The target was a bacterial protein containing the C-terminal domain of the DNA mimic DMP19. Its site centered on residues 44–62, flanked by W13, E14 and Y19 on one side and by D112, F115 and W122 on the other.

Target sequence: MANLYWTLVEPYWEVVSIYDGYDVFLAEFKKMPQVSQHLFATHWAQSEIRNGGIDQFFDNSTGVLAKEAVEGFKALGMLETAEILQQSMDILGTPYPQDRDERQERLSELPDPFFFEDVRFWELLDEEADGFHVAANRYASKAIN

Starting 67-residue minibinder: MTIKDMKFFALMINLSDLMEDSGEYLQKLYDEGKGPDDLTDYQIKRIEFMGNNFDRLKKKFEKLFAQ

Structure prediction before any mutation:
Amino acid sequence: MANLYWTLVEPYWEVVSIYDGYDVFLAEFKKMPQVSQHLFATHWAQSEIRNGGIDQFFDNSTGVLAKEAVEGFKALGMLETAEILQQSMDILGTPYPQDRDERQERLSELPDPFFFEDVRFWELLDEEADGFHVAANRYASKAIN
Amino acid sequence: MTIKDMKFFALMINLSDLMEDSGEYLQKLYDEGKGPDDLTDYQIKRIEFMGNNFDRLKKKFEKLFAQ
């Protein structure tokens, strides 16, 4: 299957900065069409979590996307996936720390906090709404048509 | 299956996925003919980002094997 959802992300992929903190990120991110916002955030989240788990996603600069990824998974119809991610954010802290140094500090205080959440998240990426790739492409198709 | 076994298999899958995604990105840069002086700041940061993720997985394997 062609990677349809990527066509709505690609124009922004190297332009919207995740490296310079949440306020800089949010200012650029909000300029994107809402469909692209959802797909951008969920793409990063699922990629990082598949590659290294929820702790990786929060520990990296990508952690500025966490709230936006929750909203994005909801938009894709992946409500259980969104819920697991939100629960994981709450484990890290309430309010969720947008500052990367703070996220890293809180993660260092938690011994292996997301093992069961990772397992459930990976299952949901494969199965919820026919799996992430199908869900994302279906969402993109609806936005184009 | 023990918790240690489950963690080991998860790390293997994480590494496999990281290798595939990183390889696809690096192949794209190679196909575009990018030499070291042709990389944008974003592309340099992306390569460093990938390297840091491999280091993180390596440390997770080391921690598991020390248990």
């Amino acid at each position: 299957m062609a990677n349809l959802y990527w066509t709505l992300v690609e124009p922004y992929w190297e332009v919207v900065s995740i490296y310079d903190g949440y306020d800089v990120f949010l200012a650029e991110f909000k300029k994107m069409p809402q469909v692209s916002q959802h797909l951008f955030a969920t793409h990063w989240a699922q990629s990082e979590i598949r590659n290294g788990g929820i702790d990786q996603f929060f520990d990296n600069s990508t952690g500025v996307l966490a709230k936006e990824a929750v909203e994005g998974f909801k938009a894709l119809g992946m409500l259980e996936t969104a819920e697991i991610l939100q629960q994981s954010m709450d484990i890290l802290g309430t309010p969720y720390p947008q500052d990367r140094d703070e996220r890293q500090e809180r993660l260092s205080e938690l011994p292996d906090p997301f093992f069961f959440e990772d397992v459930r998240f990976w299952e949901l990426l494969d199965e919820e709404a026919d799996g992430f790739h199908v869900a994302a492409n279906r969402y993109a198709s609806k936005a184009i048509n | 299956m023990t918790i240690k076994d489950m963690k080991f298999f998860a790390l293997m899958i994480n590494l496999s996925d990281l290798m595939e995604d990183s390889g696809e990105y690096l192949q794209k840069l190679y196909d575009e003919g990018k030499g070291p002086d042709d990389l944008t700041d974003y592309q340099i940061k992306r390569i460093e980002f990938m390297g840091n993720n491999f280091d993180r997985l390596k440390k997770k394997f080391e921690k598991l094997f020390a248990q």

All structures and effects on binding described here came from computation rather than experiment. Each trial was compared with the reference, the best design up to that point. Replaced residues belong to the binder, and the partners they contact belong to the target.

## Trial 1

A10M/N14W/N53M altered an alanine against W122 and two asparagines, one hydrogen-bonded to the R50 backbone, the other to E48 and N60. The variant greatly underperformed in silico. No reliable pose emerged, perhaps because bulky groups displaced closely fitted polar ones.

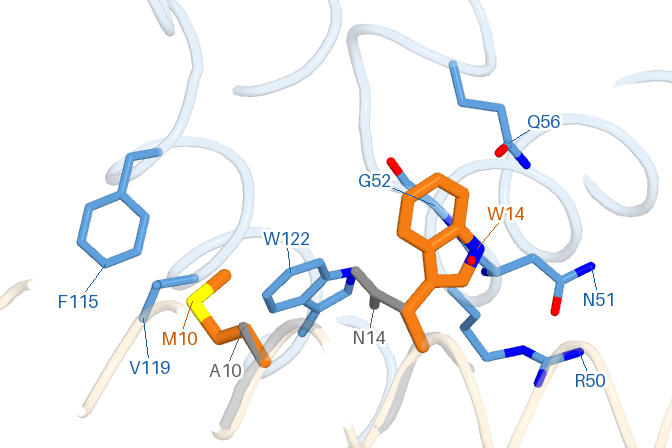
N14W and A10M on the reference pose near target R50 and W122, with old side chains gray, new ones orange and target residues blue. Only one of the repeated predictions is pictured each time, with dashes for its possible hydrogen bonds; some don't hold up in repeat predictions, and the text doesn't count them.

## Trial 2

In K7Y/D21E, the original lysine paired with D112 and lay against F115, while the aspartate paired with R50. This design underperformed by a wide margin in silico. Y7 retained only F115, E21 hydrogen-bonded to S47 and N51, and binder D17 also released R50. Lost charge pairing was a plausible cause.

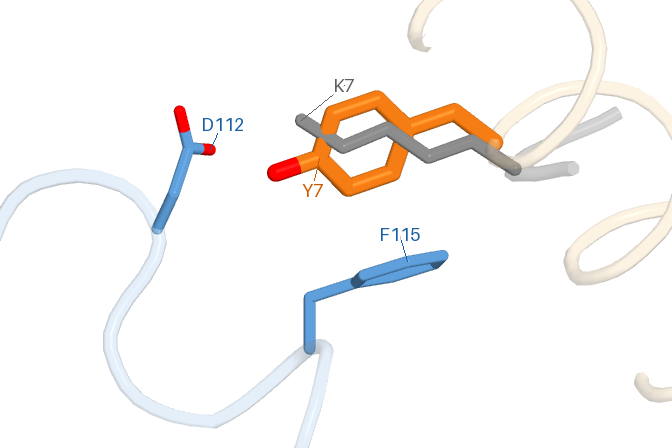
K7Y beside target D112 and F115.

## Trial 3

D17V/N53S/R56Q replaced residues that formed salt bridges to R50 (D17) and D59 (R56) and hydrogen bonds to E48 and N60 (N53). In silico, it underperformed badly. V17 merely packed, S53 scarcely reached the target, and binder Q56 offered only neutral contacts, suggesting a weakened polar network.

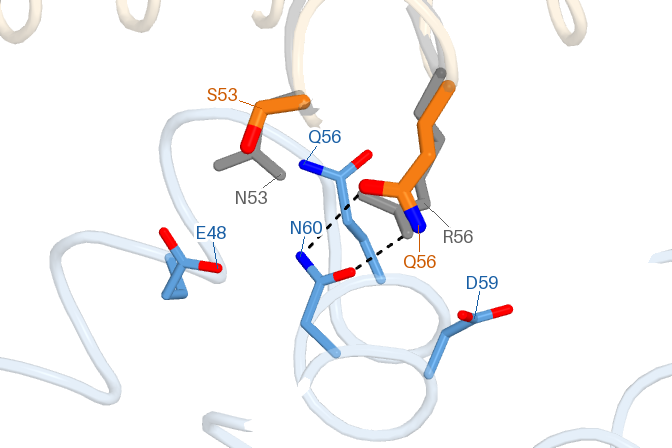
R56Q and N53S with target E48, Q56, D59 and N60.

## Trial 4

N14V/L57P changed the asparagine bonded to the R50 backbone and a leucine that grazed N51 and G52. The pair underperformed severely in silico, leaving the pose uncertain. Valine lacks a hydrogen-bonding side chain, and proline may have disrupted the second helix.

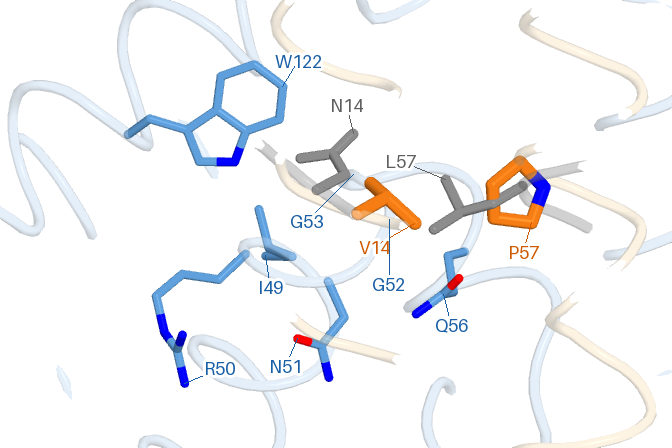
N14V and L57P on the reference pose near target R50, N51 and G52.

## Trial 5

Before L18V/D21Q/F49Y, L18 contacted N51, D21 paired with R50, and F49 rested on W44, E48, N60 and T62. The variant fell far short, underperforming in silico. Y49 hydrogen-bonded to E48 and N60, but binder N53 lost its bond to E48 and both R50 salt bridges disappeared, possibly outweighing the gain.

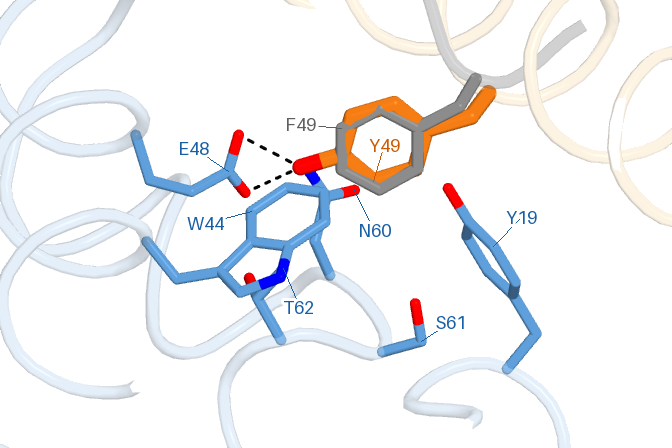
F49Y among target Y19, W44, E48 and N60.

## Trial 6

K45Q/F49Y/R56N combined the same phenylalanine replacement with changes to the lysine on Y19 and the arginine paired with D59. It underperformed heavily in silico. Without a dependable pose, the removal of two positive charges near acidic residues was only a tentative explanation.

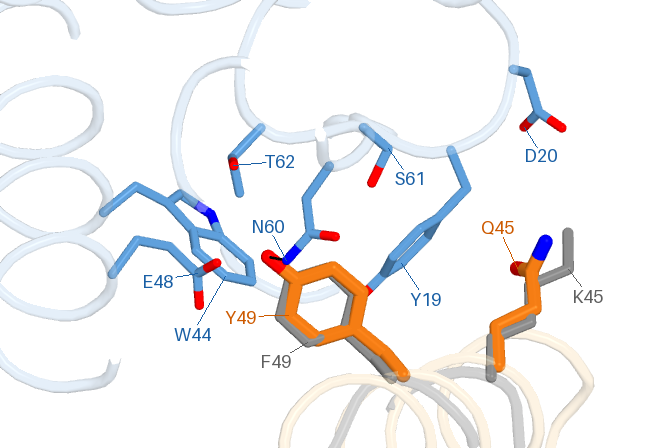
F49Y and K45Q near target Y19, D20, W44 and E48.

## Trial 7

I3H/K60R involved an isoleucine with no consistent contact and a lysine that engaged D55 and the G52 backbone. The design substantially underperformed in silico. R60 preserved both interactions and H3 reached F115, so the contacts did not explain the loss.

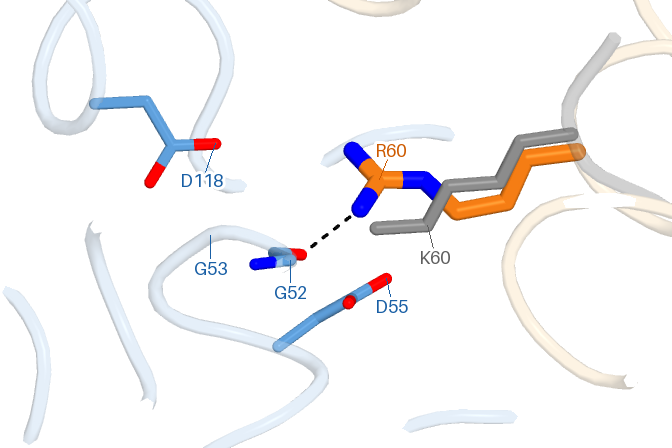
K60R with target G52 and D55.

## Trial 8

D21E/L57I revisited the aspartate paired with R50 and the leucine skimming N51 and G52. In silico, it roughly matched the reference, which was retained. E21 bonded to S47 and N51, and both R50 salt bridges vanished. Their apparent dispensability here pointed to K7Y as the likelier liability in trial 2.

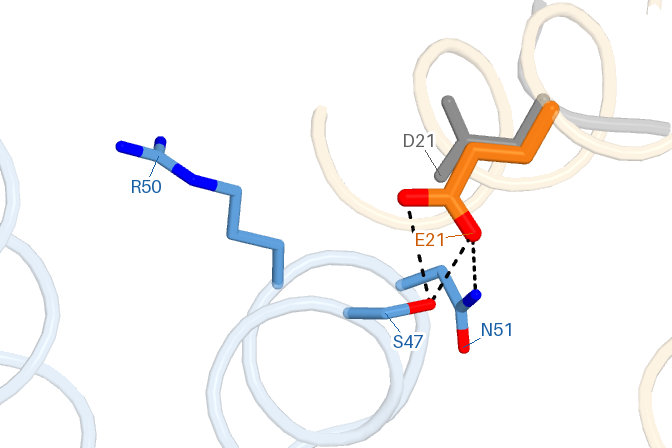
D21E with target S47, R50 and N51.

## Trial 9

N14R/R56K exchanged the asparagine on the R50 backbone and the arginine contacting target Q56, D59 and N60. The result underperformed sharply in silico. K56 kept those partners and R14 gained a salt bridge to D118, but the R50 backbone bond was lost, as was binder Y42's bond to W13. Position 14 may have depended on asparagine's particular fit.

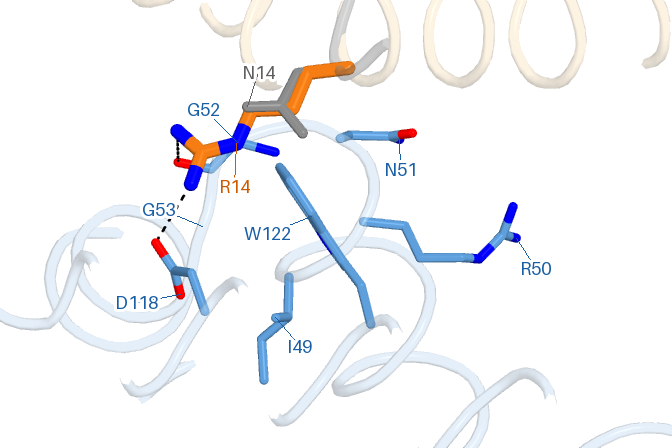
N14R near target R50, G52, D118 and W122.

## Trial 10

D17S/Y42F replaced an aspartate paired with R50 and a tyrosine that hydrogen-bonded to W13 and lay against E14 and Y19. It outperformed the starting design in silico and became the reference. Binder S17 hydrogen-bonded to R50 and N51, while F42 packed against W13, E14, Y19 and target S17. Elsewhere, binder R46 reached Y19 and R56 paired with D55. Closer packing may have helped, although neither replacement was tested alone.

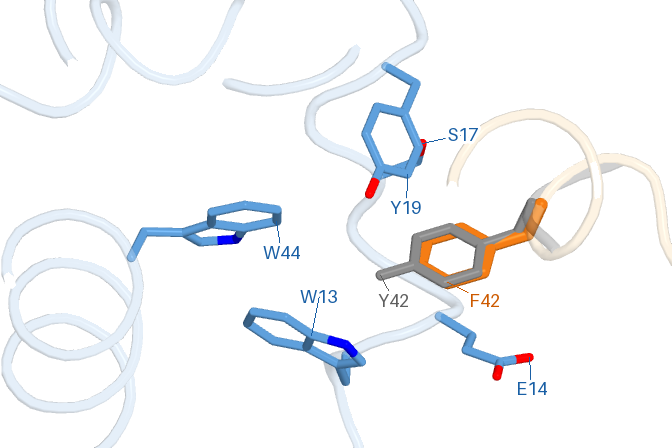
Y42F among target W13, E14, S17 and Y19.

## Trial 11

M6F/K45M/N52L altered the methionine on F115, the lysine now contacting both Y19 and D20, and an asparagine without a regular partner. In silico, the variant greatly underperformed. Its placement was unresolved, though methionine could not have maintained the D20 salt bridge.

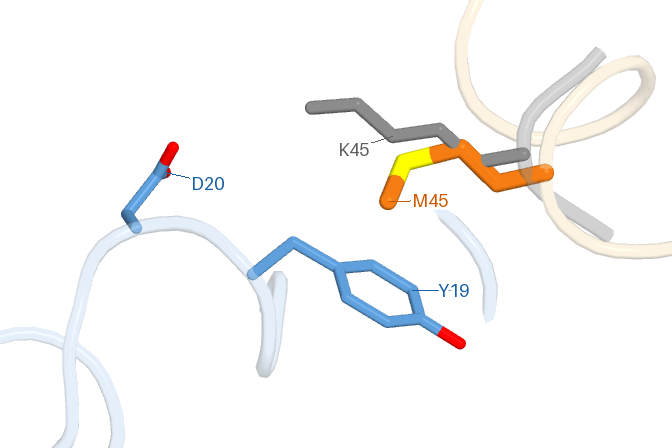
K45M near target Y19 and D20.

## Trial 12

K7H/R46F/R56V replaced three basic residues: K7 paired with D112, R46 rested on Y19, and R56 bridged D55 and D59. The combination underperformed drastically in silico and gave no credible pose. Removing so much positive charge probably suited this acidic surface poorly.

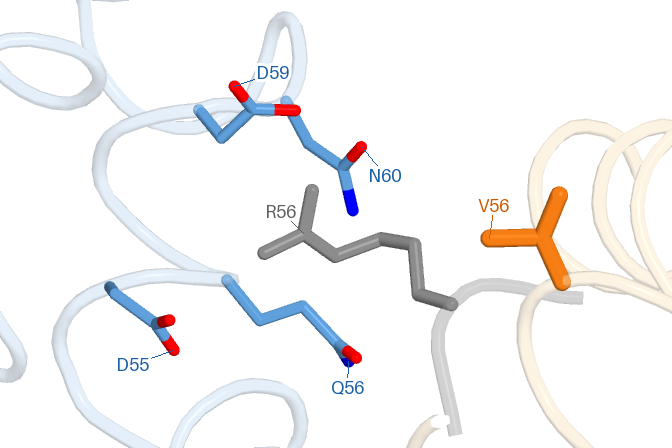
R56V on the reference pose near target D55, Q56, D59 and N60.

## Trial 13

N14Q/F42H/R56N changed residues engaging the R50 backbone, the W13–Y19 patch and the D55/D59 pair, respectively. It underperformed by a large margin in silico. Q14 lost the backbone bond, H42 touched only E14, and N56 hardly met the target. Any of these losses could have contributed.

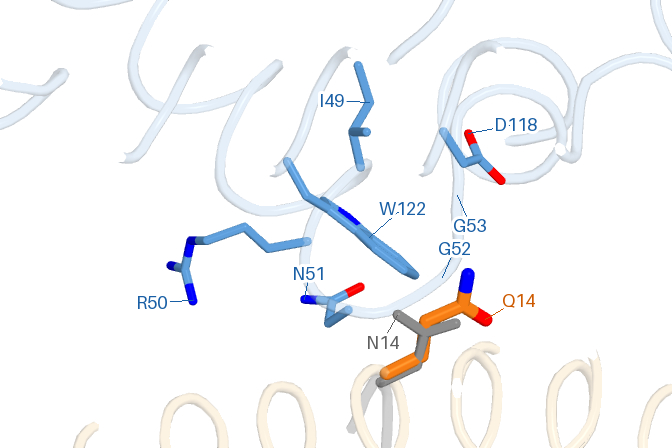
N14Q near target R50, N51, G52 and W122.

## Trial 14

T40V/F42Y/K45P affected a loop threonine brushing E14, the phenylalanine against W13, and the lysine on Y19 and D20. This variant, too, severely underperformed in silico. No pose could be trusted; a helical proline seemed a likelier cause than tyrosine, which the starting design had accommodated.

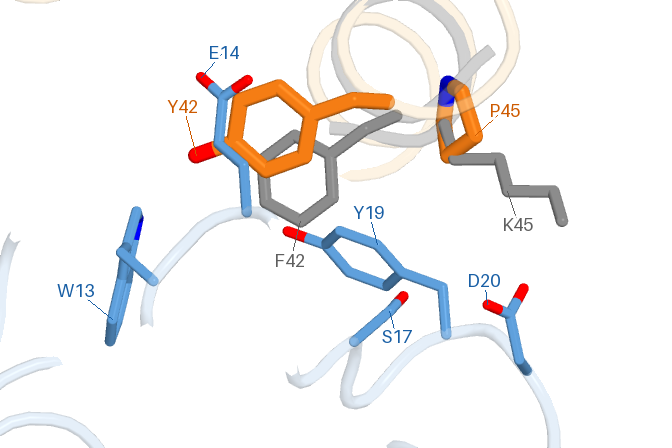
F42Y and K45P on the reference pose near target W13, Y19 and D20.

## Trial 15

K45R/R56Q/K60R exchanged lysines paired with D20 and D55 and the arginine bridging D55 and D59. In silico, it underperformed heavily. Both new arginines kept their salt bridges, but binder Q56 made only a hydrogen bond to N60. The missing charge was one suspect; K60R, also present in trial 7, was another.

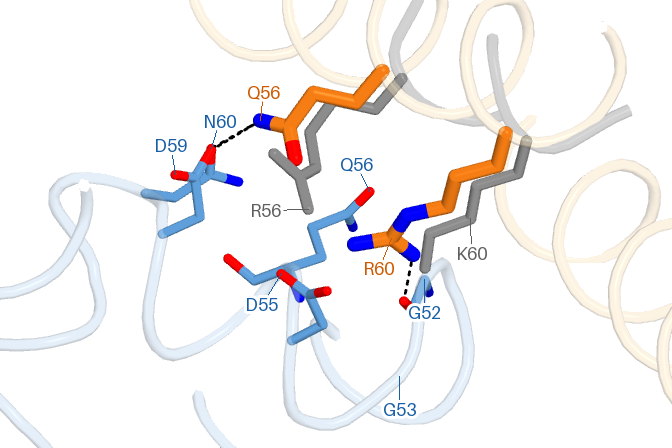
R56Q and K60R with target G52, D55, D59 and N60.

## Trial 16

A10M/I13K/F49H replaced the alanine on W122, an isoleucine lacking stable contacts, and the phenylalanine against Y19, W44, E48, N60 and T62. The design outperformed the reference in silico, and all three replacements were carried forward. M10 reached V119, K13 lay against W122, and H49 hydrogen-bonded to Y19, E48 and N60 while packing on W44. Histidine may have fitted this partly polar pocket better than phenylalanine or the larger tyrosine, but its contribution was not isolated.

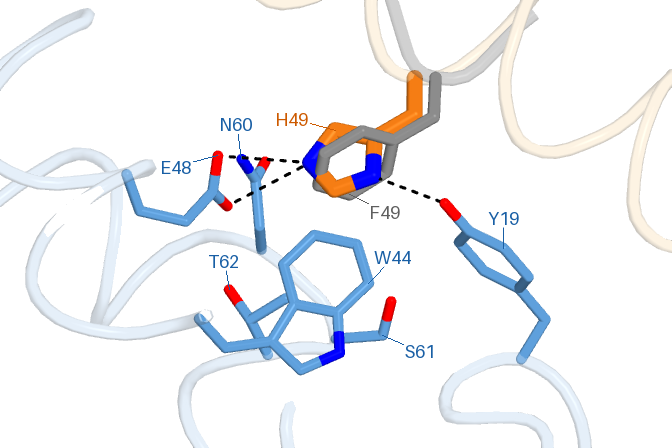
F49H among target Y19, W44, E48 and N60.

## Trial 17

K7W/K45Y/K60N removed the lysines contacting D112, Y19 and D55, respectively. The variant underperformed drastically in silico. It had no well-defined pose, consistent with a need for positive charge facing the target's aspartates.

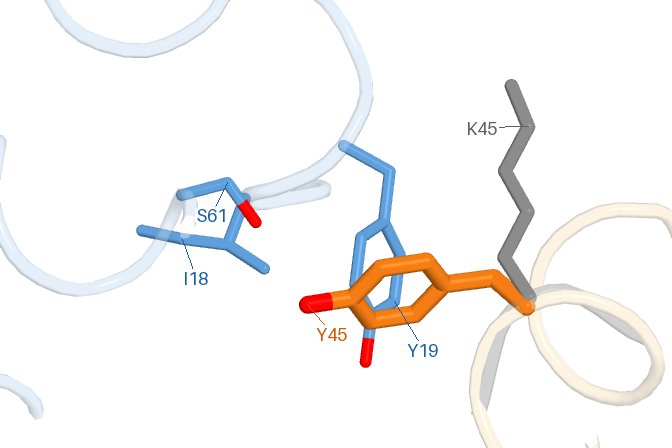
K45Y on the reference pose near target I18, Y19 and S61.

## Trial 18

M6Y/S17Y/R56S changed the methionine on F115, the serine bonded to R50 and N51, and the arginine paired with D59. It plainly underperformed in silico. Y6 kept F115, Y17 traded hydrogen bonds for packing, and S56 made little contact. Binder D21 also lost its R50 salt bridge, so reduced polar contact was the probable cost.

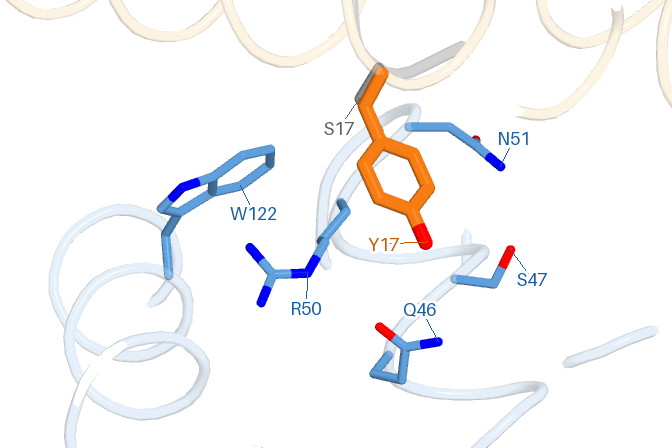
S17Y near target R50, N51 and W122.

## The final design

The best design, from trial 16, carried A10M/I13K/D17S/Y42F/F49H. It far outperformed the starting design in silico, with a confidently predicted interface.

Final sequence: MTIKDMKFFMLMKNLSSLMEDSGEYLQKLYDEGKGPDDLTDFQIKRIEHMGNNFDRLKKKFEKLFAQ

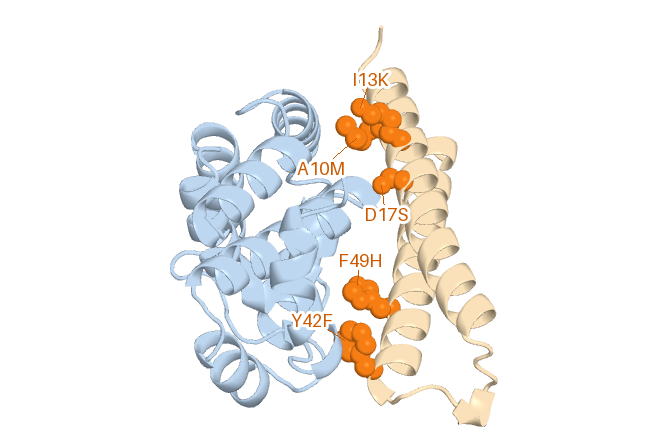
The final complex, with the target pale blue, the binder pale orange and side chains differing from the start as orange spheres.

The predictions favored a binder that met this acidic target with K7 at D112, R56 at D59 and K60 at D55. They also favored compact polar side chains along the center: N14 at the R50 backbone, serine 17 at R50 and N51, and H49 and N53 at E48 and N60. Around these, F42 covered the W13–Y19 patch, K45 and R46 lay on Y19, and M6, M10 and K13 packed against F115, V119 and W122. Position 21 appeared to accept either acidic residue.

Because replacements were always combined, these preferences remain inferences. The predictions argued against stripping positive charge, introducing helical prolines, or replacing N14 or R56, even conservatively.